# Mutating a nanobody against an S-type pyocin domain

A helical tryptophan, large enough to contact several binder side chains at once, is the landmark of this site on the S-type pyocin domain-containing protein. The binder is a 123-residue nanobody (VHH). None of these designs has been made or assayed; structures and outcomes alike are computed.

Target sequence: MTLSGSRQIPGWSQCIFTLIVLMVKRHTRRFGELEDNKLMIERLEKILTNKLTATDIDKRFYTHEIRELERYRMLGIPDDVNDKSVWNDAHTATLEDFKINEKTQPLYTSEAEDAYIKAELKNSLGSK

Starting nanobody: QVQLQESGGGLVQAGGSLRLSCTTSGLLVARLSGSWFRQAPGEEREFVGAISSRFGYTDYADSVKGRFTISRDNAKNTFYLQMNSLKTEDTAVYYCAATQGRSGFGEEDMDYWGQGTQVTVSS

Backbone model:
């Protein structure tokens, strides 16, 4: 049991985490409304309001998305532009920065991944 | 447990077209990034192109860009390589490979491999 027993984020840490969530939203919105990002952002909103305790998956997700946003900015890509030619290299380089093997250290919960796949299958079958 | 089987190879005249299929079993193709590689006799295997599981981003080797197209059909659990404007230098064994990773298309990233299918382009 930790001394705090509390899941509250101190006031200045809450301000910083609010900025983290805003930056994650800014970056993820460039890719459109994707179900996996939607669910992960809902988790971050609950963490911000002390309704959920952050896991290692949550921390990997927002840390990765913020570093990837910084890469896009360094490349001169505006925050609201989805330059599809860039994503694979930026994503891979960001994983390398943190020594993350995405197969064993996921950035998304299994629920978020499943939601993305379900939406992809629905779109594929519905478009036929 | 995951298996990839290529089909659609064969003999084709230069300037012609051919579509290779990579039928996947054991896992939904929607969860996979797919890559195609090729190897001509006496040469090292080279990257041809790939499609990512997330976003469906495609990337191609310069030698095939504009002539080859990679796609995925979730209903048939299959990756495709559409090859147009074929040249004799496209003659090779073509391999389908796949990974559960969302990025990275190199040989070292691939978890699963097909047995290969021969494509021969005659002049």
């Amino acid at each position: 049991m930790t001394l705090s027993g509390s899941r509250q984020i101190p006031g200045w840490s809450q301000c910083i985490f609010t900025l983290i969530v805003l930056m994650v939203k800014r970056h993820t919105r460039r890719f459109g409304e994707l179900e996996d990002n939607k669910l992960m952002i809902e988790r971050l909103e609950k963490i911000l309001t002390n309704k959920l305790t952050a896991t290692d998956i949550d921390k990997r997700f927002y840390t990765h998305e913020i570093r990837e946003l910084e890469r896009y900015r360094m490349l001169g890509i505006p925050d609201d532009v989805n330059d599809k030619s860039v994503w694979n290299d930026a994503h891979t380089a960001t994983l390398e920065d943190f020594k993350i093997n995405e197969k064993t250290q996921p950035l998304y919960t299994s629920e978020a991944e499943d939601a993305y796949i379900k939406a992809e299958l629905k779109n594929s079958l519905g478009s036929k | 447990q995951v298996q990839l089987q290529e089909s659609g190879g064969g003999l084709v005249q230069a300037g012609g077209s051919l579509r290779l299929s990579c039928t996947t079993s054991g896992l939904l193709v929607a969860r996979l990034s797919g890559s195609w590689f090729r190897q001509a006799p006496g040469e090292e295997r080279e990257f041809v192109g790939a499609i990512s599981s997330r976003f469906g981003y495609t990337d191609y080797a310069d030698s095939v860009k504009g002539r080859f197209t990679i796609s995925r059909d979730n209903a048939k659990n299959t990756f495709y390589l559409q090859m147009n404007s074929l040249k004799t230098e496209d003659t090779a064994v073509y391999y389908c490979a796949a990974t559960q990773g969302r990025s990275g298309f190199g040989e070292e990233d691939m978890d699963y491999w097909g047995q290969g299918t021969q494509v021969t382009v005659s002049s």

Numbering runs sequentially along each chain, not by an antibody scheme. The tryptophan is target W87, and binder R54, F55 and Y57 in CDR2 all rest against it. In CDR1, binder R31 pairs with target D114. In CDR3, binder R102 bridges target D36 and E113, while binder T99, D109 and D111 hold target K103. Each round mutates the parent sequence, the best design so far, and is compared with it.

## Round 1: S52L and T99N

Here's my read on S52L with T99N: probably no real difference in predicted affinity. In CDR2, S52 only grazes target W87, whereas leucine lies against W87 and N88. In CDR3, asparagine keeps threonine's hydrogen bond to target K103. Framework N74 loses its packing with target S124. The added contact brings no net benefit, so the parent stays.

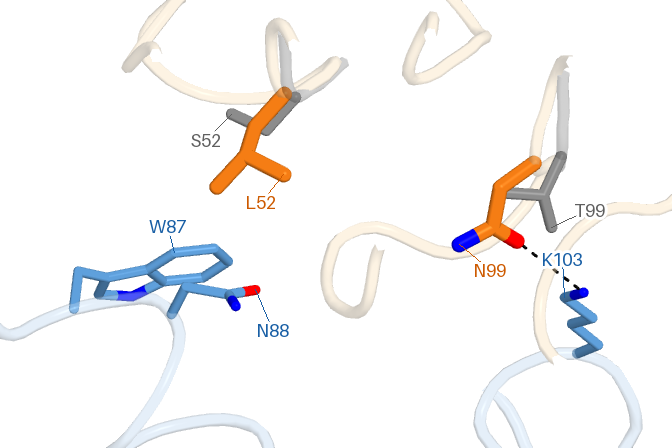
S52L and T99N beside target W87, N88 and K103, with old side chains gray, new ones orange and target residues blue. Each close-up shows one of several predicted models, with close polar atoms joined by dashes; a bond that most other predictions lack is treated as absent in the text.

## Round 2: Y57H and R102I

When introduced into this binder, Y57H and R102I are predicted to impair binding severely. Histidine gives up tyrosine's hydrogen bond to target N82 and most of its contact with K84 and W87. Isoleucine cannot replace arginine's salt bridges to target D36 and E113, and makes only a backbone hydrogen bond to E102. Removing a positive charge from this acidic patch is plausibly costly, though either mutation could be responsible.

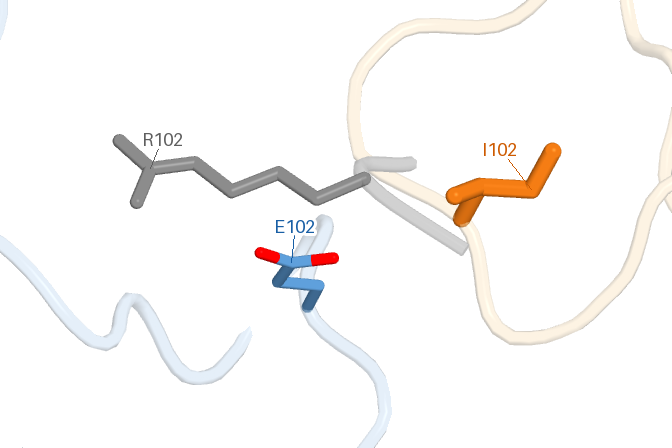
R102I near target E102, with the old binder laid onto the new pose.

## Round 3: T99R and D109Q

The T99R/D109Q variant is one to drop, with weaker computed binding. Both original CDR3 residues hydrogen-bond to target K103, D109 through a backbone contact. Afterwards, R99 merely brushes that lysine and Q109 skims target T92. Binder R102 gains contacts with target W87 and E102 but loses its bridge to E113. Adding a positive charge and removing a negative one probably makes the loop less welcoming to lysine.

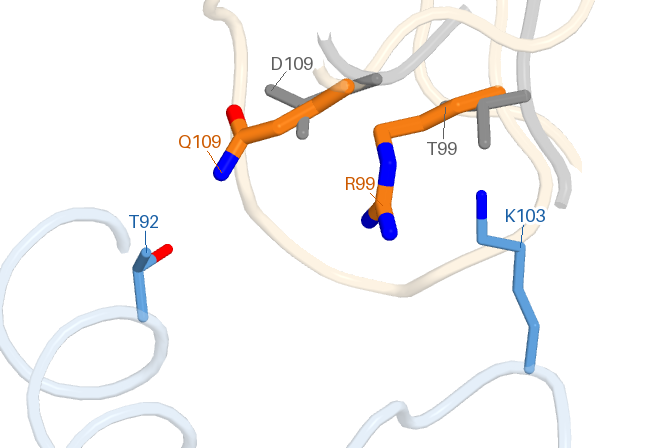
T99R and D109Q with target T92 and K103.

## Round 4: R31Q and R54N

The R31Q/R54N form is expected to grip the target far less tightly. In the parent, R31 pairs with target D114 and leans on I117. Binder R54 pairs with target D36, hydrogen-bonds to N37 and Y108, and lies against W87 and Y116. The variant cannot be placed reliably, so its contacts are unknown, but two shorter, neutral amides would forfeit both salt bridges.

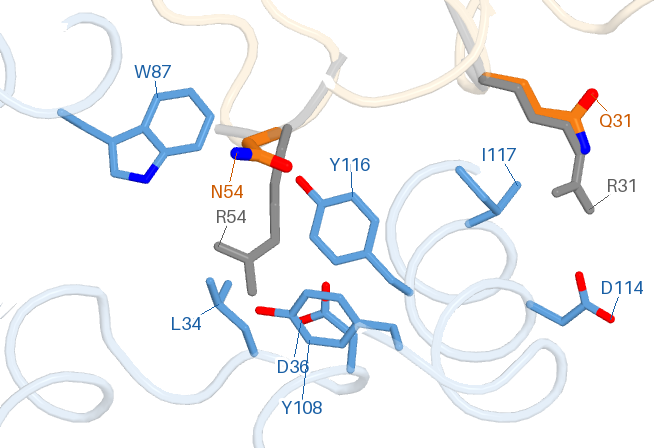
R31Q and R54N laid onto the parent's pose, near target D36, W87, Y108, D114 and I117.

## Round 5: F55P and Y57T

In the modelled complex, F55P with Y57T is a strongly affinity-reducing change. F55 nestles among target F31, L34 and W87, while proline meets Y116 and E120 instead. Threonine at binder position 57 retains target W87 but loses K84 and N82, and binder R54 loses its hydrogen bond to target N37. Removing both rings at once may leave the hydrophobic patch poorly covered.

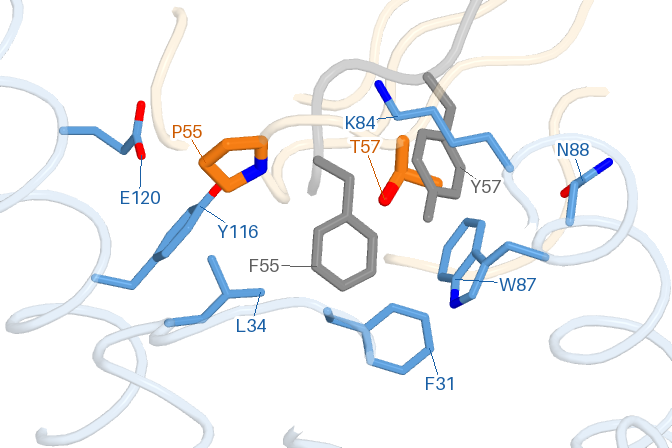
F55P and Y57T among target F31, L34, K84, W87, Y116 and E120.

## Round 6: S53R

For this binder, S53R is predicted to help binding. The CDR2 serine hardly reaches target Y116, whereas arginine forms a salt bridge with E113. Binder R31 also gains a bridge to E113, and binder R102 trades its bridge with target D36 for one with E102. Better pairing with the acidic surface seems to outweigh the contacts that binder R54 and F55 lose with target Y116. S53R joins the parent sequence.

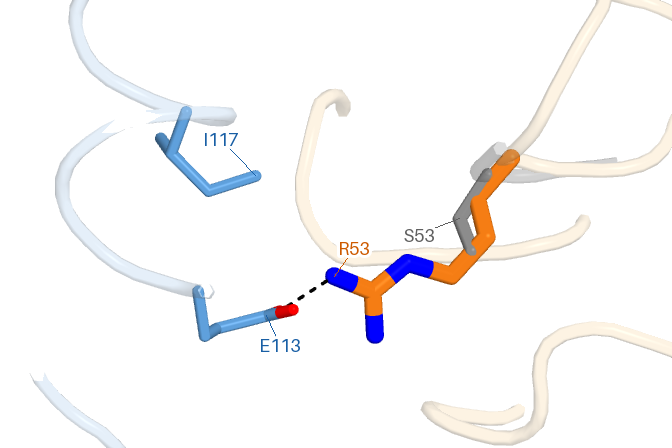
S53R beside target E113 and I117.

## Round 7: F55Y and G101L

My read on F55Y with G101L: predicted affinity probably stays where it is. Tyrosine sits against target F31, L34 and W87 just as phenylalanine does. In CDR3, leucine turns glycine's faint contact with target E102 and K103 into packing. Meanwhile binder R31 loses target E113, and binder Y57 loses target K84. The extra hydroxyl and bulk appear tolerated, but neither is carried forward.

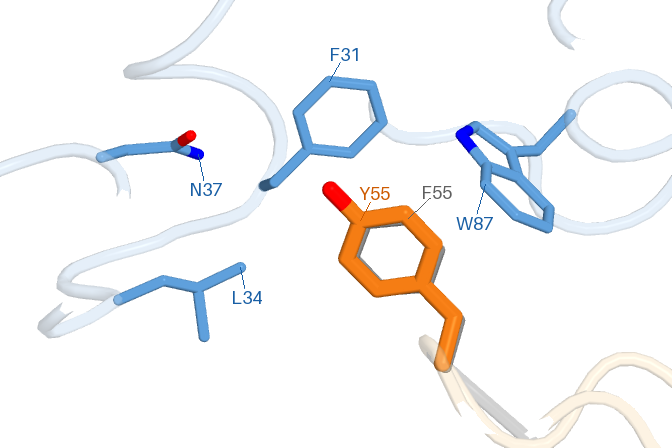
F55Y with target F31, L34, N37 and W87.

## Round 8: F55L and Y57N

Introduced together, F55L and Y57N impair computed binding. Leucine keeps target F31 and L34 and adds a backbone hydrogen bond to Y116, but loses W87. Asparagine contacts target W87 where tyrosine contacted K84. Binder R54 also slips off W87, and binder S103 loses its hydrogen bond to target T92. The two smaller side chains may enclose the tryptophan less well.

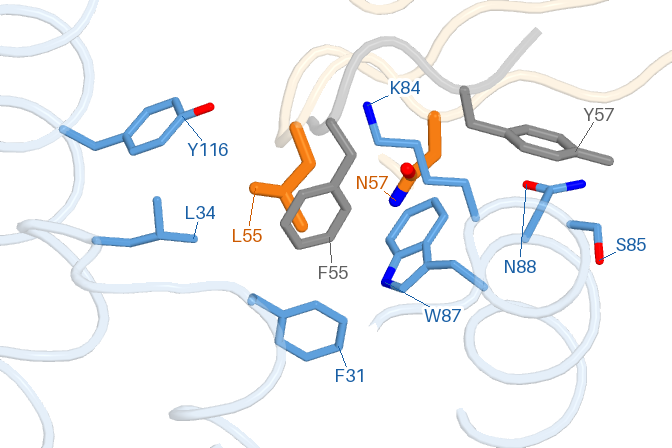
F55L and Y57N near target F31, L34, K84, W87 and Y116.

## Round 9: R54F

The R54F variant gets dropped, as it is predicted to bind far worse. The parent's arginine bonds with target D36, N37 and Y108 while resting on W87. No trustworthy pose emerges for the variant. A phenyl ring can make none of those polar bonds, and with the rest of this loop unchanged, apparently nothing compensates.

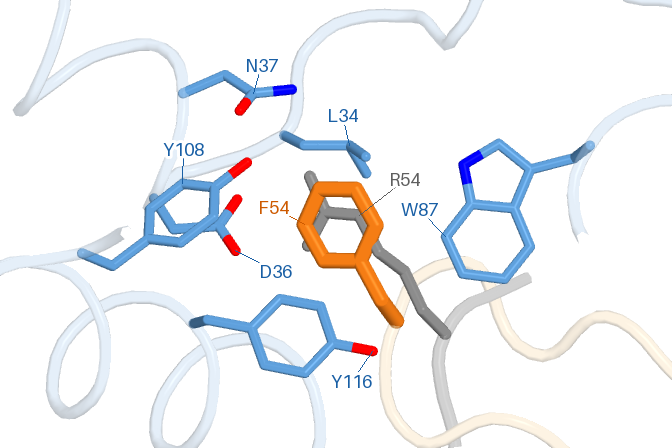
R54F with target D36, N37, W87 and Y108.

## Round 10: S103T and D109H

The S103T/D109H form grips the target less tightly in the prediction. In CDR3, threonine preserves serine's contacts with target W87, H91 and T92 and adds N88. Histidine keeps the backbone hydrogen bond to target K103. Binder R31 loses its bridge to target E113, but that also happens in the neutral round 7. The contacts leave the result unexplained, though losing a negative charge near K103 could matter.

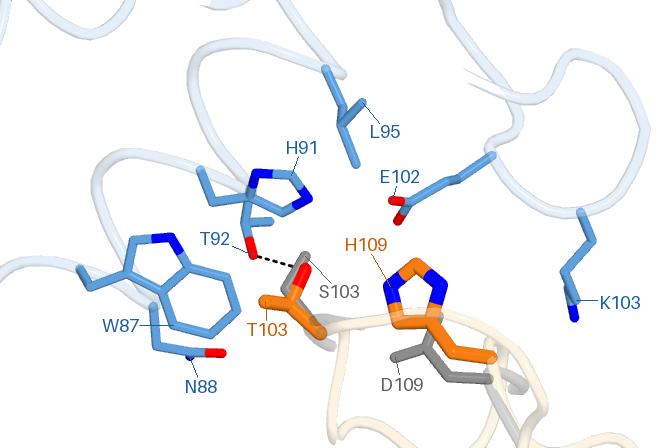
S103T and D109H beside target W87, N88, H91, T92 and K103.

## Round 11: T99V and D111W

For the binder in complex with the target, T99V with D111W is computed to be sharply affinity-reducing. In the parent, T99 hydrogen-bonds to target K103, and D111 lies against it in a salt bridge. The variant has no dependable pose. Valine lacks the hydroxyl and tryptophan replaces the charge with bulk, so the lysine presumably loses two partners at once.

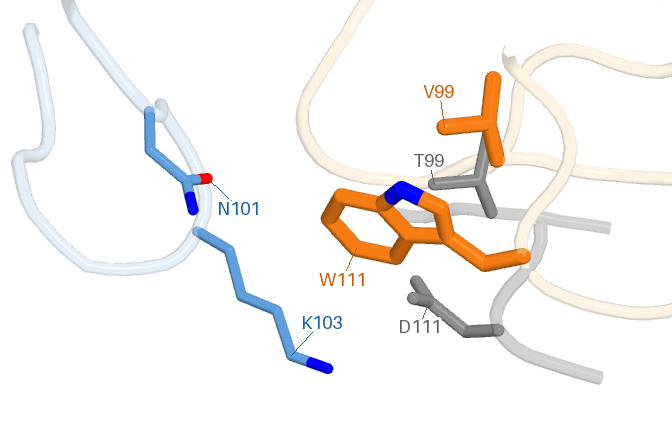
T99V and D111W near target N101 and K103.

## Round 12: A30S and F55L

For this binder, A30S with F55L is expected to hinder binding greatly. In the parent, A30 in CDR1 lightly touches target I117 and L121, and F55 covers target F31, L34 and W87. The variant's placement is too uncertain to read contacts from. A hydroxyl may suit those aliphatic neighbors poorly, and F55L now appears in two weaker pairs, but neither mutation is tested alone.

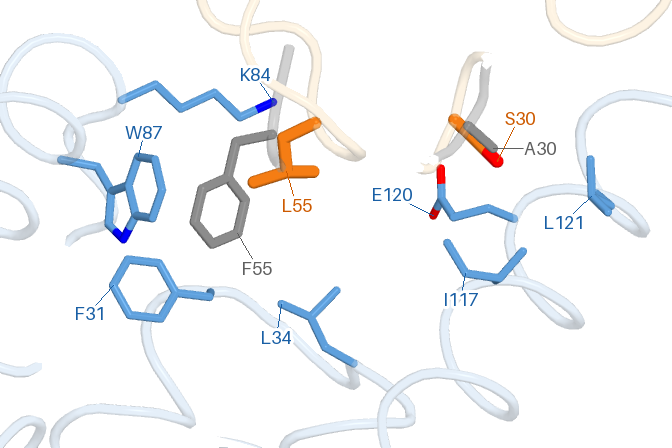
A30S and F55L laid onto the parent's pose, with target F31, L34, W87, I117 and L121.

## Round 13: S103G

Here's my read on S103G: probably a loss in predicted affinity. Serine fits against target W87 and H91 and hydrogen-bonds to T92. Glycine leaves only glancing contacts with target N88, H91, T92 and E102. Binder R102 regains its bridge to target D36, but in this parent that seems too little to repay the missing side chain.

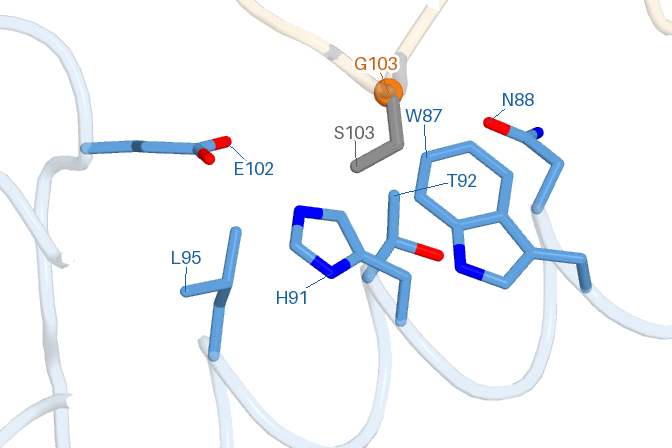
S103G with target W87, N88, H91, T92 and E102.

## Round 14: S52V

When introduced into this binder, S52V impairs modelled binding. Valine presses against target W87, which serine only grazes. Elsewhere, binder R31 loses its bridge to target E113, and binder R102 its backbone hydrogen bond to target E102. As with leucine in round 1, more contact from this position brings no gain. Valine's branching close to the backbone may disturb its neighbors.

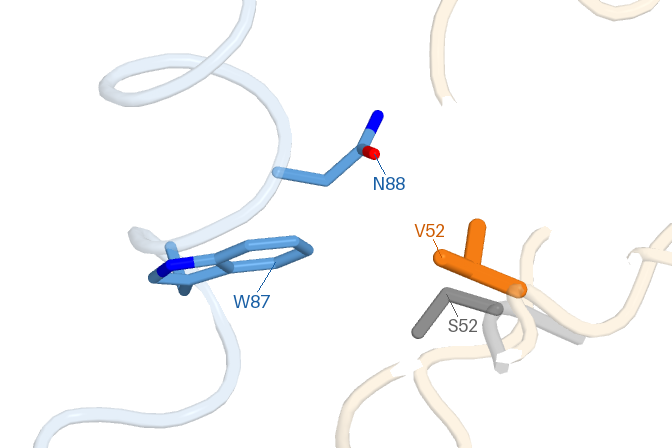
S52V beside target W87 and N88.

## Round 15: R54F and F55P

The R54F/F55P variant is a keeper, predicted to bind better. F54 abandons arginine's polar network and takes over target F31 and W87 from the old F55, while P55 settles against target L34 and Y116. Binder R102 picks up target D36, and binder R53 adds a backbone hydrogen bond to Y116, although binder R31, Y57 and N74 each lose a contact.

R54F fares badly alone, as does F55P alongside Y57T, so context matters. Proline may shape the loop and free room for the neighboring ring. Both mutations enter the parent sequence.

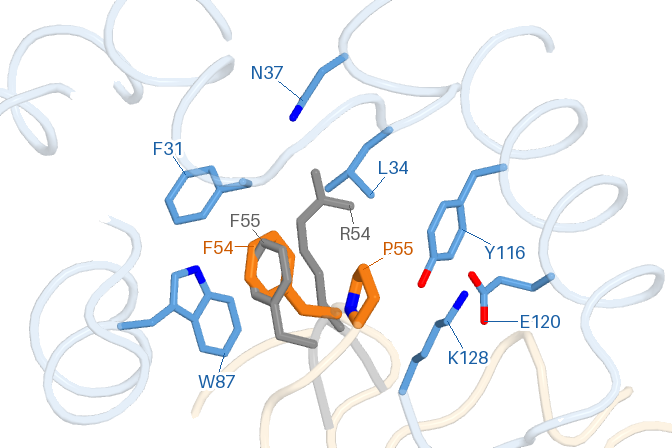
R54F and F55P among target F31, L34, W87 and Y116.

## Round 16: L28R and F54Y

The L28R/F54Y form is predicted to hold the target less tightly. In CDR1, leucine skims target I117 and L121, whereas arginine lies against L121. Tyrosine keeps phenylalanine's contacts with target F31 and W87 and adds L34. No lost packing explains the decline. Both mutations bring polar groups toward hydrophobic surface, where shedding water could be costly.

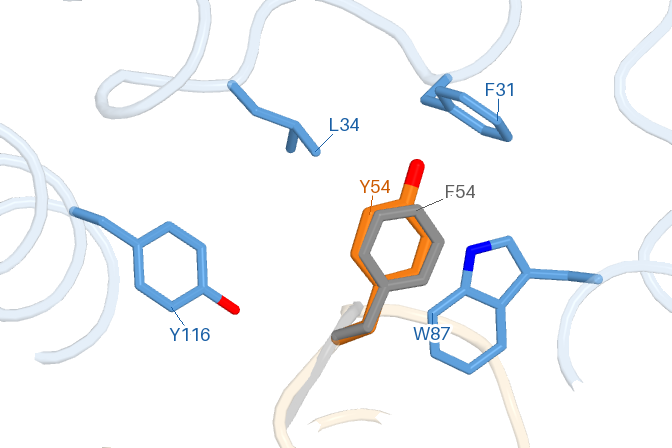
F54Y with target F31, L34, W87 and Y116.

## Round 17: Q100R and S103G

In the modelled complex, Q100R with S103G is an affinity-enhancing change. Q100 in CDR3 has no consistent target contact, and arginine only brushes target K103. Glycine exchanges serine's contacts with target W87, N88, H91 and T92 for a backbone hydrogen bond to E102.

That bond is absent in round 13, where S103G alone is unfavorable in an earlier parent. Glycine's flexibility may pay off only alongside R100 or the remodelled CDR2, but the contacts cannot settle this. Both mutations are carried forward.

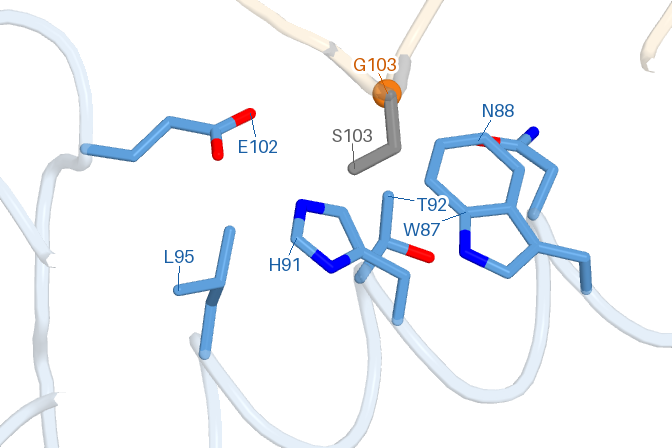
S103G near target W87, N88, H91, T92 and E102.

## Round 18: G56A and Y57E

For this binder, G56A with Y57E greatly hinders predicted binding. In CDR2, alanine loses glycine's faint contact with target K84. Tyrosine rests on target W87 and N88, while glutamate meets K84 and W87 and hydrogen-bonds to the N88 backbone. Binder P55 shifts from target L34 and Y116 to W87, and binder F54 gains Y116. Losing either the flexible glycine or the ring may unsettle the loop. The parent stays.

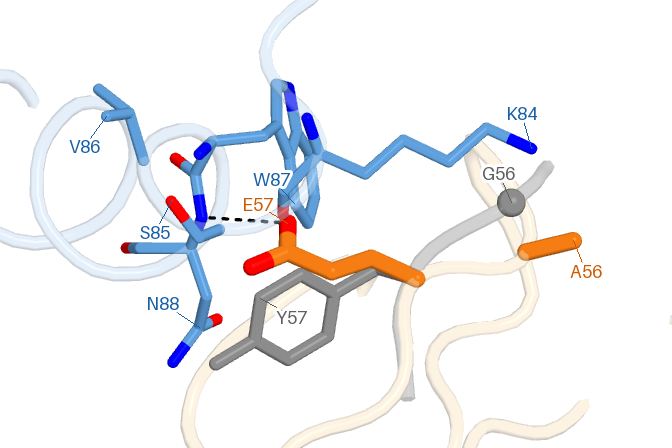
G56A and Y57E beside target K84, W87 and N88.

## The final design

The best design carries S53R, R54F, F55P, Q100R and S103G. It is predicted to bind far better than the starting nanobody, and its interface is modelled with confidence.

Final sequence: QVQLQESGGGLVQAGGSLRLSCTTSGLLVARLSGSWFRQAPGEEREFVGAISRFPGYTDYADSVKGRFTISRDNAKNTFYLQMNSLKTEDTAVYYCAATRGRGGFGEEDMDYWGQGTQVTVSS

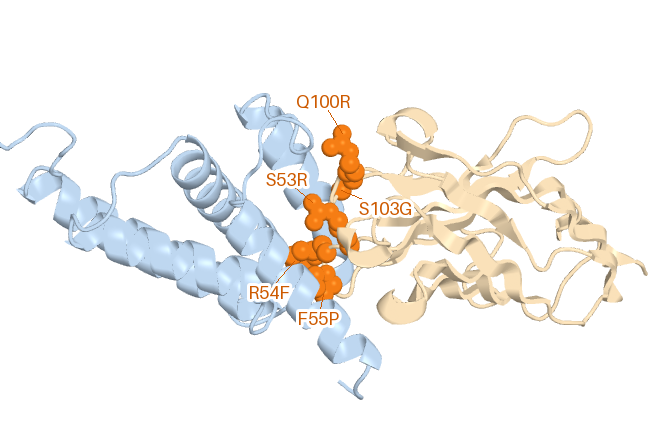
The whole final complex, with the target pale blue, the binder pale orange and side chains that differ from the start as orange spheres.

## What this target wants

The predictions favor hydrophobic cover from CDR2 over target F31, L34, W87 and Y116. The best arrangement found is phenylalanine at binder position 54 together with proline at 55, followed by glycine and tyrosine. Every variant replacing Y57 does worse, although each carries a second mutation.

They also favor complementary charge. Binder arginines at 31, 53 and 102 meet target D114, E113 and D36. Target K103 is best served by a neutral hydrogen-bond acceptor at binder position 99 and aspartates at 109 and 111. Binder position 103 does best small, with serine preferred in the earlier setting and glycine in the company of R100 and the new CDR2.

The predictions discourage removing salt bridges without compensation, stripping acidic groups from around target K103 and, more tentatively, adding polar groups beside target I117 and L121. Extra bulk at binder positions 52 and 101 adds contact with no evident benefit. Neighboring residues are best judged together, since a mutation that weakens predicted binding alone can belong to a pair that strengthens it.